# Reading a nanobody's interface with a PEGA domain-containing protein

The target, a PEGA domain-containing protein or one domain of it: MRARHHFHIEYLGHSISATVQTGDPGAVEVLVDGKETGNVTTHEDRTVLVRTELPTEPPVPVTVRATPGPGVPRCLLLGPDETEPHVMAPRIF

The starting nanobody: QLQLVESGGGLVQAGGSMRLSCAASRNIFIYEMGWHRQAPGKQRELVAKILDGDTDYADSVKGRFTISRDNTKNTVYLQMNSLKVEDTAVYYCAAGDYSDYWDYWGQGTQVTVSS

Predicted structure:
């Protein structure tokens, strides 16, 4: 079954969005301030990582950790050198 | 920037056990961590990987090898049991923060399994 789930967070003054398309294969697409900056193919609900950069000076790397399943899809944002993830909020588009 | 150093390799008899360690120079919380190996004349192959408790293994090592990580010690382990001569290889620790890409590599540690 294919479905799209949208996630969003504001981080360091920037809008970060992730779209998780479920299925086998599925996909995760990451946007920063509305512009696509990364994507990966997903398989069998395994957790995936998408690294991107915020357009700061200097650029700040962040990583989206997306878990398509089992269960409800979940996304976390990981800042550099952080050990506590930030939960990305589900959105309806 | 992220440096990885493997240890624990050496000579072991077939049927024996060995534990490899990989020390990281900084926090590894955000990374997928993996072990790869390369036998003489062969391509480097993924042996095991771990991300947030999710593990995956090459078919040739399933049930014999276990990957684990200790984020508080910035260390990844590979427990190798029931070793076979075909497990002889240089073992490399690797890390990445973009799935299916390994950006950081150690220098490798030799594992030699004698019959």

Numbering runs sequentially along each chain, not by an antibody scheme. All structures and outcomes here are model predictions, not experimental results.

The site centres on a target strand carrying the hydrophobic Val48, Leu49 and Val50, with the positively charged Arg46, Arg51 and Arg65 nearby. The nanobody meets it with all three binding loops, CDR1, CDR2 and CDR3. Every change is in the binder, and each step is compared with the running best, initially the starting design.

## Step 1: Thr55Asp, Asp97Tyr, Tyr98Val

Q: Up, down or flat: how do Thr55Asp, Asp97Tyr and Tyr98Val affect predicted binding?

A: Far down. Originally, the backbone of binder Thr55 hydrogen-bonds to target Arg46, and binder Asp97 forms a salt bridge with target Arg51. Binder Tyr98 lies against target Val40, Val50 and Arg51 and hydrogen-bonds to the Asn39 backbone. The variant cannot be placed reliably, and no single change can be blamed.

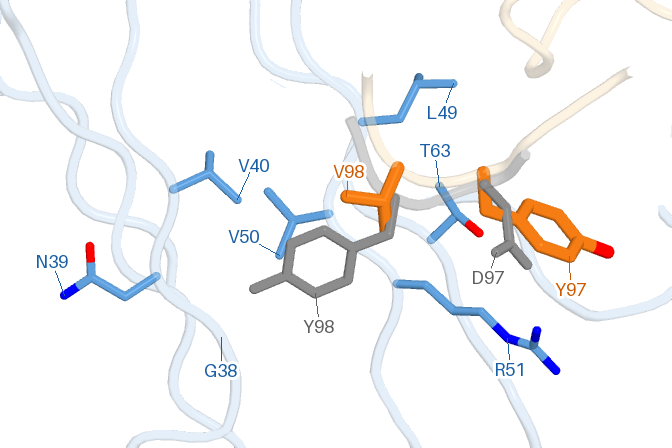
Tyr98Val and Asp97Tyr near target Val40 and Arg51, with old side chains gray, new ones orange and target residues blue. In every panel, a dashed line is a polar contact in that particular model; some don't hold up in repeat predictions, and the text doesn't count them.

## Step 2: Leu51Val, Asp97Thr, Tyr98Asp

Q: Are Leu51Val, Asp97Thr and Tyr98Asp likely to harm binding?

A: Yes, the set is predicted to be harmful. Binder Val51 still touches target Thr47 and Leu49, while Thr97 trades the salt bridge for hydrogen bonds to target Arg51 and Thr63. Asp98 keeps only Arg51 among tyrosine's partners, a plausible but unisolated cause.

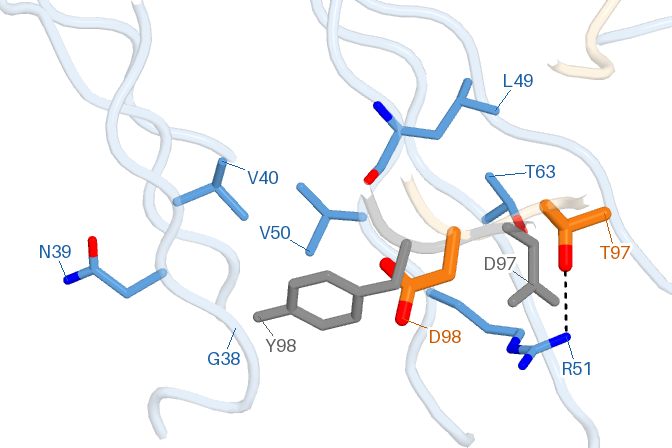
Tyr98Asp and Asp97Thr near target Val50, Arg51 and Thr63.

## Step 3: Phe29Thr, Ile30Phe, Tyr98Ile

Q: Should I prioritize a binder with Phe29Thr, Ile30Phe and Tyr98Ile?

A: No, predicted binding falls steeply. In the binder's CDR1, Phe29 normally rests on target Thr83 and Pro85, and Ile30 on target Leu78. Altering both along with Tyr98 leaves no dependable bound structure to interpret.

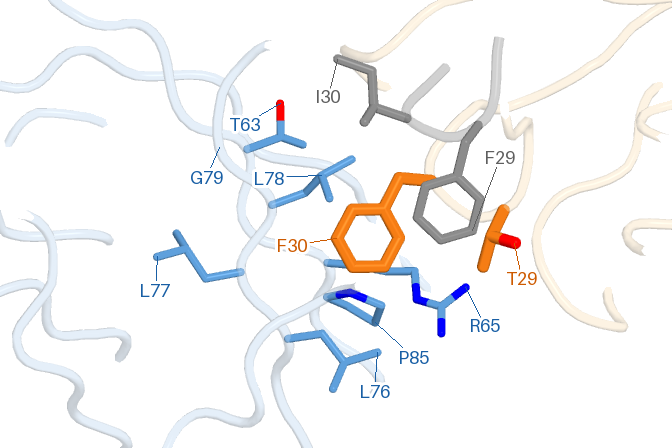
Ile30Phe and Phe29Thr near target Arg65, Leu78 and Pro85.

## Step 4: Tyr98Met

Q: Is Tyr98Met neutral as far as binding goes?

A: No, it is predicted to be detrimental. Methionine touches target Arg51 but loses Val40, Val50 and the hydrogen bond to Asn39. This suggests that tyrosine's broad ring and hydroxyl suit a patch offering both hydrophobic side chains and exposed backbone.

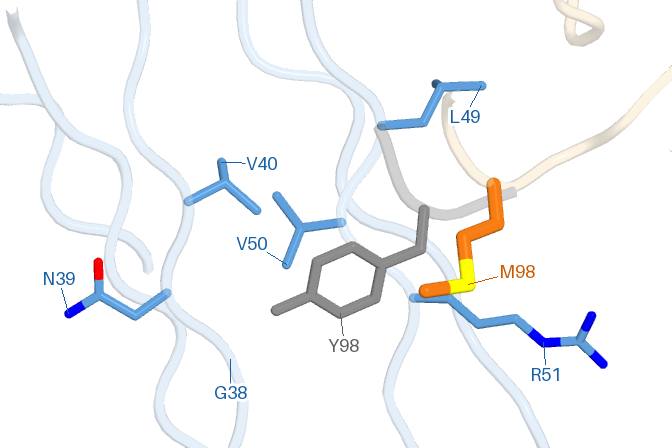
Tyr98Met near target Asn39, Val40 and Arg51.

## Step 5: Tyr98Leu

Q: Is the Tyr98Leu variant worse at binding than the running best?

A: Yes, it is predicted to be far worse, with no trustworthy placement. Leucine cannot make tyrosine's hydrogen bond to target Asn39, and its branched shape may adapt less readily than methionine. Hydrophobicity alone seems insufficient here.

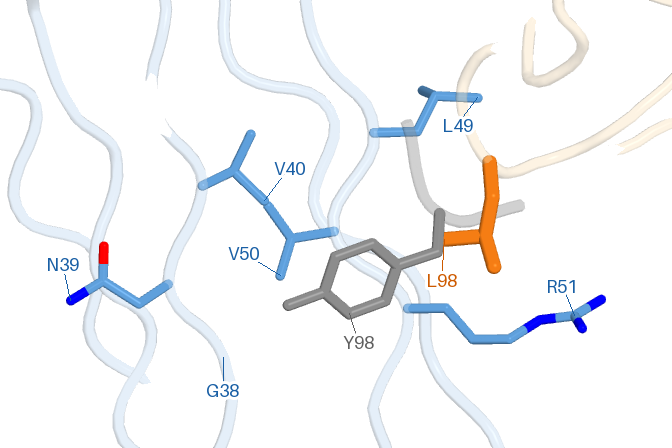
Tyr98Leu near target Val40, Val50 and Arg51.

## Step 6: Tyr31Asp

Q: What is Tyr31Asp likely to do to binding?

A: It is expected to diminish it greatly. Binder Tyr31 only grazes target Leu49, so direct contacts do not explain why the docking becomes uncertain. The ring may support CDR1's shape.

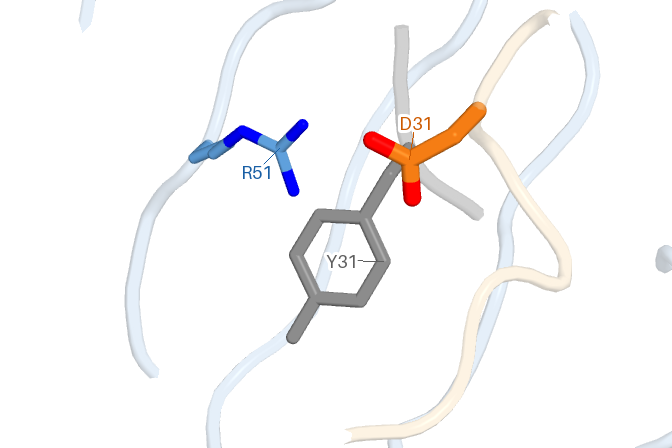
Tyr31Asp near target Arg51.

## Step 7: Ser99Phe

Q: Does Ser99Phe send predicted binding up or down, or leave it flat?

A: Sharply down. Binder Ser99, in CDR3, sits against target Val48 and hydrogen-bonds to the Leu49 backbone through both its own backbone and its hydroxyl. The variant has no convincing placement, perhaps because phenylalanine adds bulk and removes that hydroxyl.

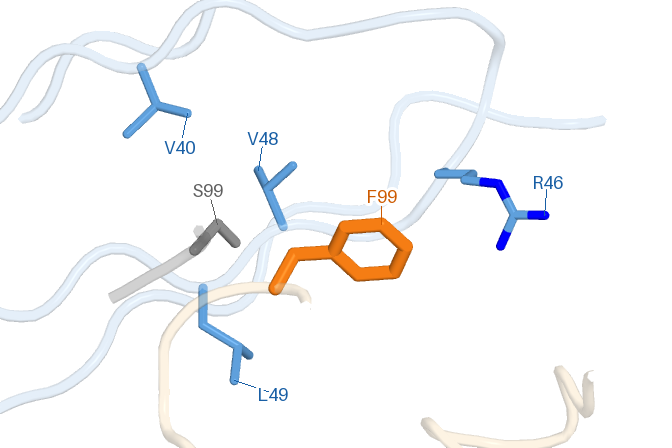
Ser99Phe near target Val48 and Leu49.

## Step 8: Tyr31Leu, Glu32Ile, Leu51Tyr

Q: Are Tyr31Leu, Glu32Ile and Leu51Tyr likely to hurt binding?

A: Yes, the predicted harm is large. Binder Tyr31 and Glu32 only brush target Leu49, while binder Leu51 rests on it and on Thr47. Tyrosine might crowd that spot, but the complex is uncertain and the changes are not separated.

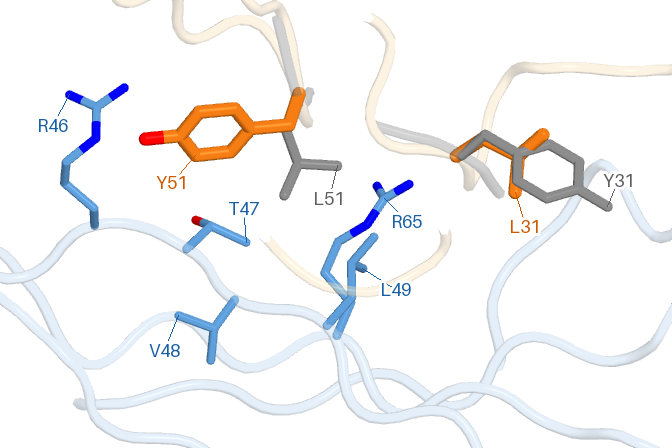
Leu51Tyr and Tyr31Leu, overlaid on the earlier design's pose, near target Thr47 and Leu49.

## Step 9: Ser99Thr

Q: Should I prioritize Ser99Thr when choosing binders to make?

A: Yes, predicted binding rises, and this becomes the running best. Threonine keeps serine's hydrogen bonds to target Leu49 and its contact with Val48. The contacts there are unchanged, but the extra methyl may improve the fit or favor a strand-like backbone. Elsewhere, binder Asn27 reaches target Thr83.

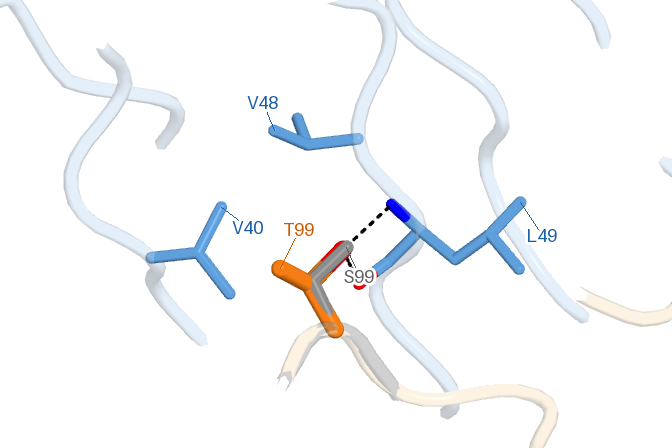
Ser99Thr near target Val40, Val48 and Leu49.

## Step 10: Asp97Gln

Q: Is Asp97Gln a neutral change for binding?

A: No, it is predicted to be strongly detrimental. Glutamine loses the packing and salt bridge with target Arg51, making only a backbone hydrogen bond to target Thr63. Step 2 gives up the same bridge at less cost, so glutamine's length may matter as well as its lack of charge.

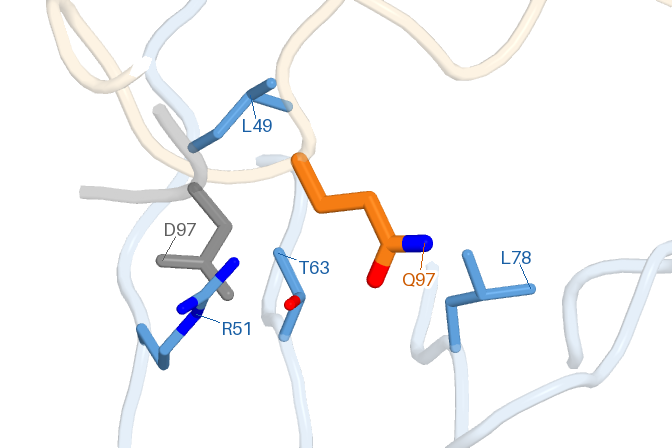
Asp97Gln near target Arg51 and Thr63.

## Step 11: Asp56Glu, Tyr98Phe, Thr99Asn

Q: Do Asp56Glu, Tyr98Phe and Thr99Asn make a worse binder than the running best?

A: Yes, far worse in the prediction, with no reliable arrangement. The set lengthens the acid beside target Arg46 and removes the hydroxyls that bond to target Asn39 and Leu49. Any of these modest-looking changes could be responsible.

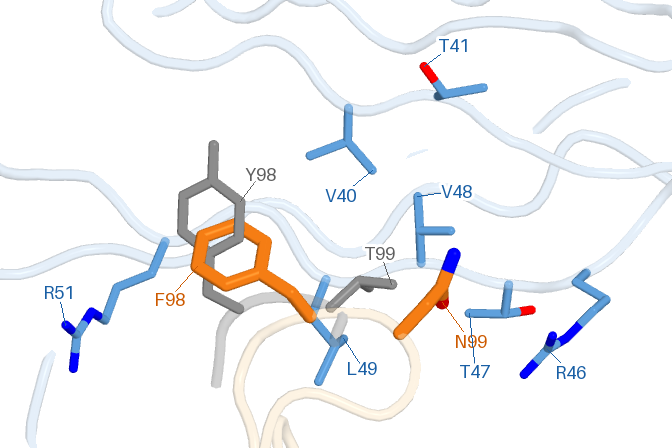
Tyr98Phe and Thr99Asn near target Val40, Leu49 and Arg51.

## Step 12: Leu51Val, Asp97Thr, Tyr101Arg

Q: What are Leu51Val, Asp97Thr and Tyr101Arg likely to do to binding?

A: They are predicted to enhance it greatly, and all join Ser99Thr in the running best. Binder Val51 keeps target Thr47 and Leu49. Thr97 replaces the salt bridge to target Arg51 with a backbone-to-backbone hydrogen bond, and binder Asp52 gains a salt bridge to target Arg65. Neither residue at binder position 101 contacts the target steadily.

No change earns the credit alone. Two also appear in step 2, which casts suspicion on Tyr98Asp there.

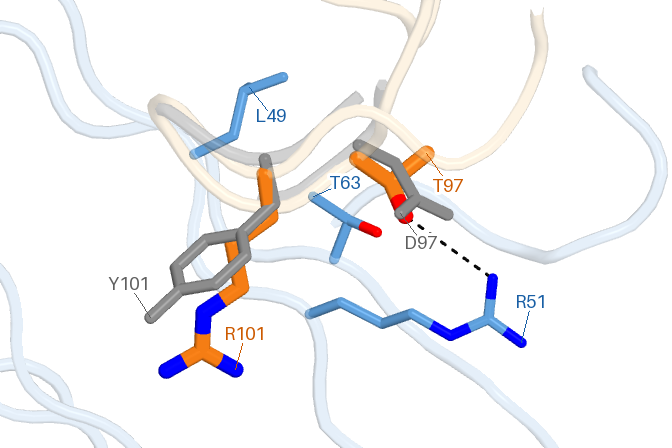
Asp97Thr and Tyr101Arg with target Leu49, Arg51 and Thr63.

## Step 13: Asp54Gln, Tyr98His, Thr99Tyr

Q: Up, down or flat: where do Asp54Gln, Tyr98His and Thr99Tyr take predicted binding?

A: Far down. Gln54 loses the hydrogen bond to target Thr47's side chain, and His98 loses target Asn39 and Val40. Tyr99 newly touches target Val40 and Thr42 but lacks the hydroxyl bond to Leu49. The added packing apparently cannot offset these losses.

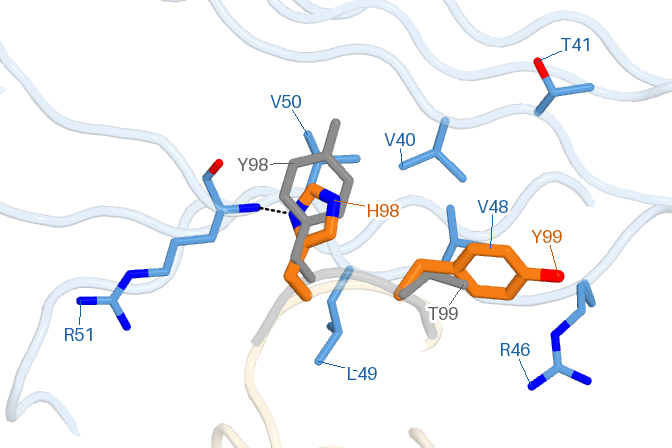
Tyr98His and Thr99Tyr near target Val40, Val48 and Arg51.

## Step 14: Asp54Asn

Q: Is Asp54Asn likely to harm binding?

A: Yes, severely, according to the prediction. Asparagine keeps the hydrogen bonds to target Thr47 and now touches Arg46, while binder Asp56 stops packing against that arginine. With size nearly unchanged, the likeliest cause is the loss of CDR2's negative charge at this position.

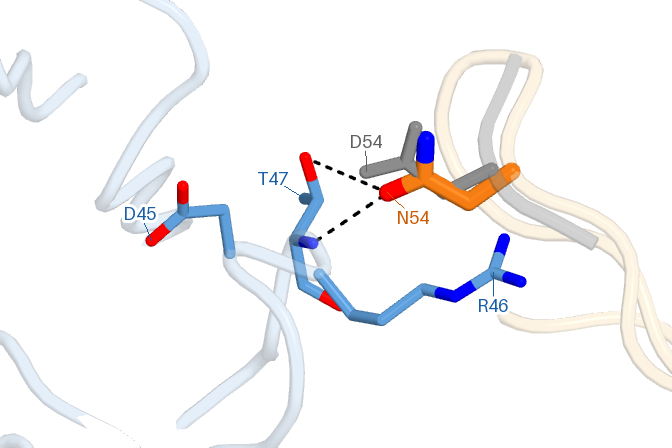
Asp54Asn near target Asp45, Arg46 and Thr47.

## Step 15: Asn27Trp, Glu32Ile, Val51Leu

Q: Does a binder with Asn27Trp, Glu32Ile and Val51Leu deserve priority?

A: No, predicted binding drops heavily and the placement is uncertain. Beforehand, binder Asn27 touches target Glu82, and binder Glu32 skims target Leu49. Leucine fits position 51 in earlier designs, so the two polar-to-hydrophobic changes are likelier suspects, though neither is isolated.

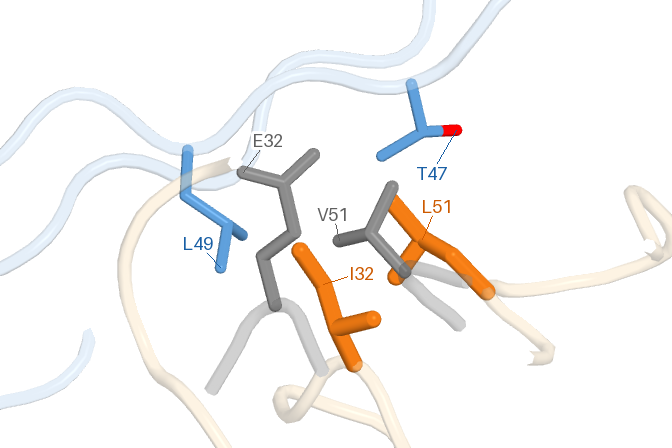
Val51Leu and Glu32Ile near target Thr47 and Leu49.

## Step 16: Gly96Val

Q: Is Gly96Val neutral for binding?

A: No, it is predicted to be highly detrimental, with no clear bound position. Binder Gly96 hardly meets target Leu49, so contacts offer little explanation. CDR3 may need glycine's small size or backbone freedom.

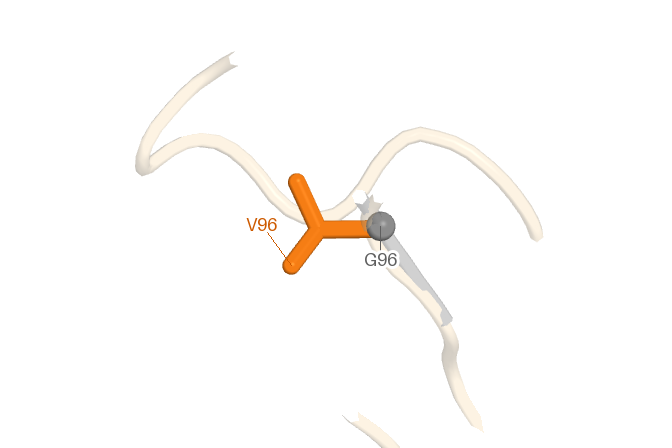
Gly96Val overlaid on the earlier design's pose, with no target residue close enough to draw.

## Step 17: Val51Gly

Q: Does the Val51Gly variant bind worse than the running best?

A: Yes, modelled binding is much worse, and the docking is unreliable. Glycine removes the side chain that rests on target Thr47 and Leu49, probably leaving a gap and loosening CDR2.

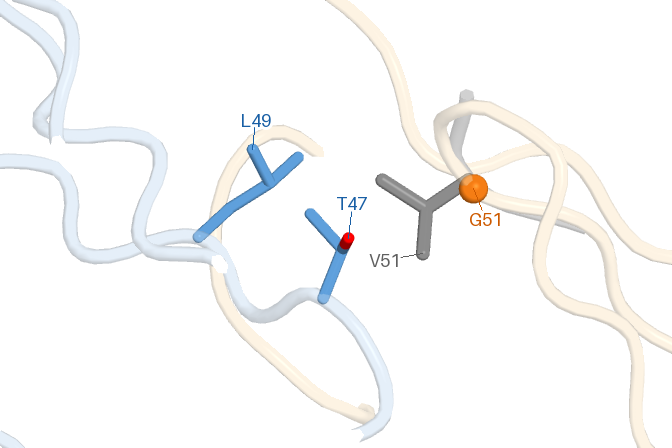
Val51Gly, overlaid on the earlier design's pose, near target Thr47 and Leu49.

## Step 18: Arg26Tyr, Phe29Gln, Asp56Tyr

Q: What should Arg26Tyr, Phe29Gln and Asp56Tyr do to binding?

A: They are expected to diminish it sharply. Tyr26 loses arginine's faint contacts with target Pro80 and Glu82, and Gln29 gives up target Pro85. Tyr56 still touches target Arg46 but cannot form the salt bridge, and binder Asp52 loses its bridge to target Arg65. Their separate costs are unknown.

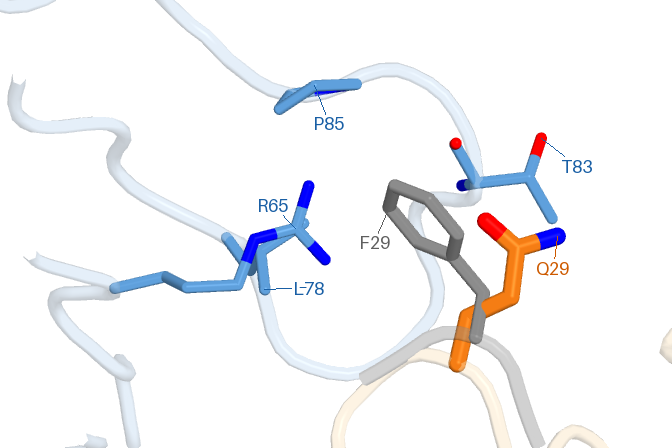
Phe29Gln near target Arg65, Leu78 and Pro85.

## What this target wants from a binder

The overall best comes from step 12, carries Leu51Val, Asp97Thr, Ser99Thr and Tyr101Arg, and is predicted to bind far better than the start, with a confidently modelled interface.

Its sequence: QLQLVESGGGLVQAGGSMRLSCAASRNIFIYEMGWHRQAPGKQRELVAKIVDGDTDYADSVKGRFTISRDNTKNTVYLQMNSLKVEDTAVYYCAAGTYTDRWDYWGQGTQVTVSS

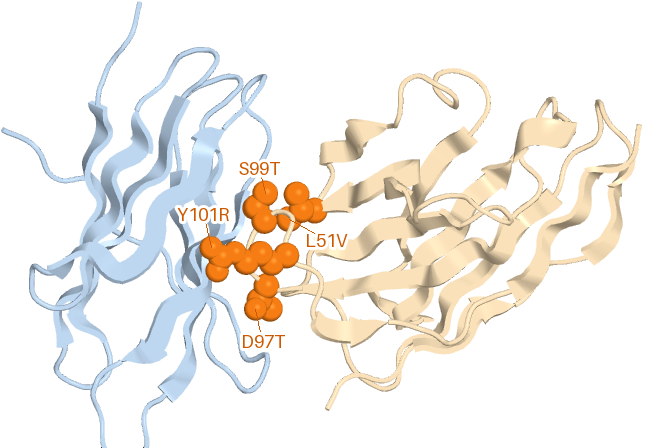
The whole final complex, with the target pale blue, the binder pale orange and side chains that differ from the start as orange spheres.

The predictions favor a CDR3 that pairs with the backbone of target Leu49 and Arg51. At binder position 98 they prefer tyrosine, combining ring packing with a hydrogen bond. At 99 they prefer a small hydroxyl-bearing residue, threonine over serine. Threonine also fits at 97, although its own benefit is not isolated.

In CDR2, they favor a modest hydrophobic side chain at 51 and aspartate at 54, while binder Asp52 and Asp56 pair with target Arg65 and Arg46. CDR1's Phe29 and Ile30 supply hydrophobic contact with target Pro85 and Leu78.

They argue against replacing binder Tyr98, adding a ring at 99, putting glutamine at 97, neutralizing Asp54 or removing the side chain at 51. They also favor keeping Tyr31 and Gly96, even though both scarcely reach the target.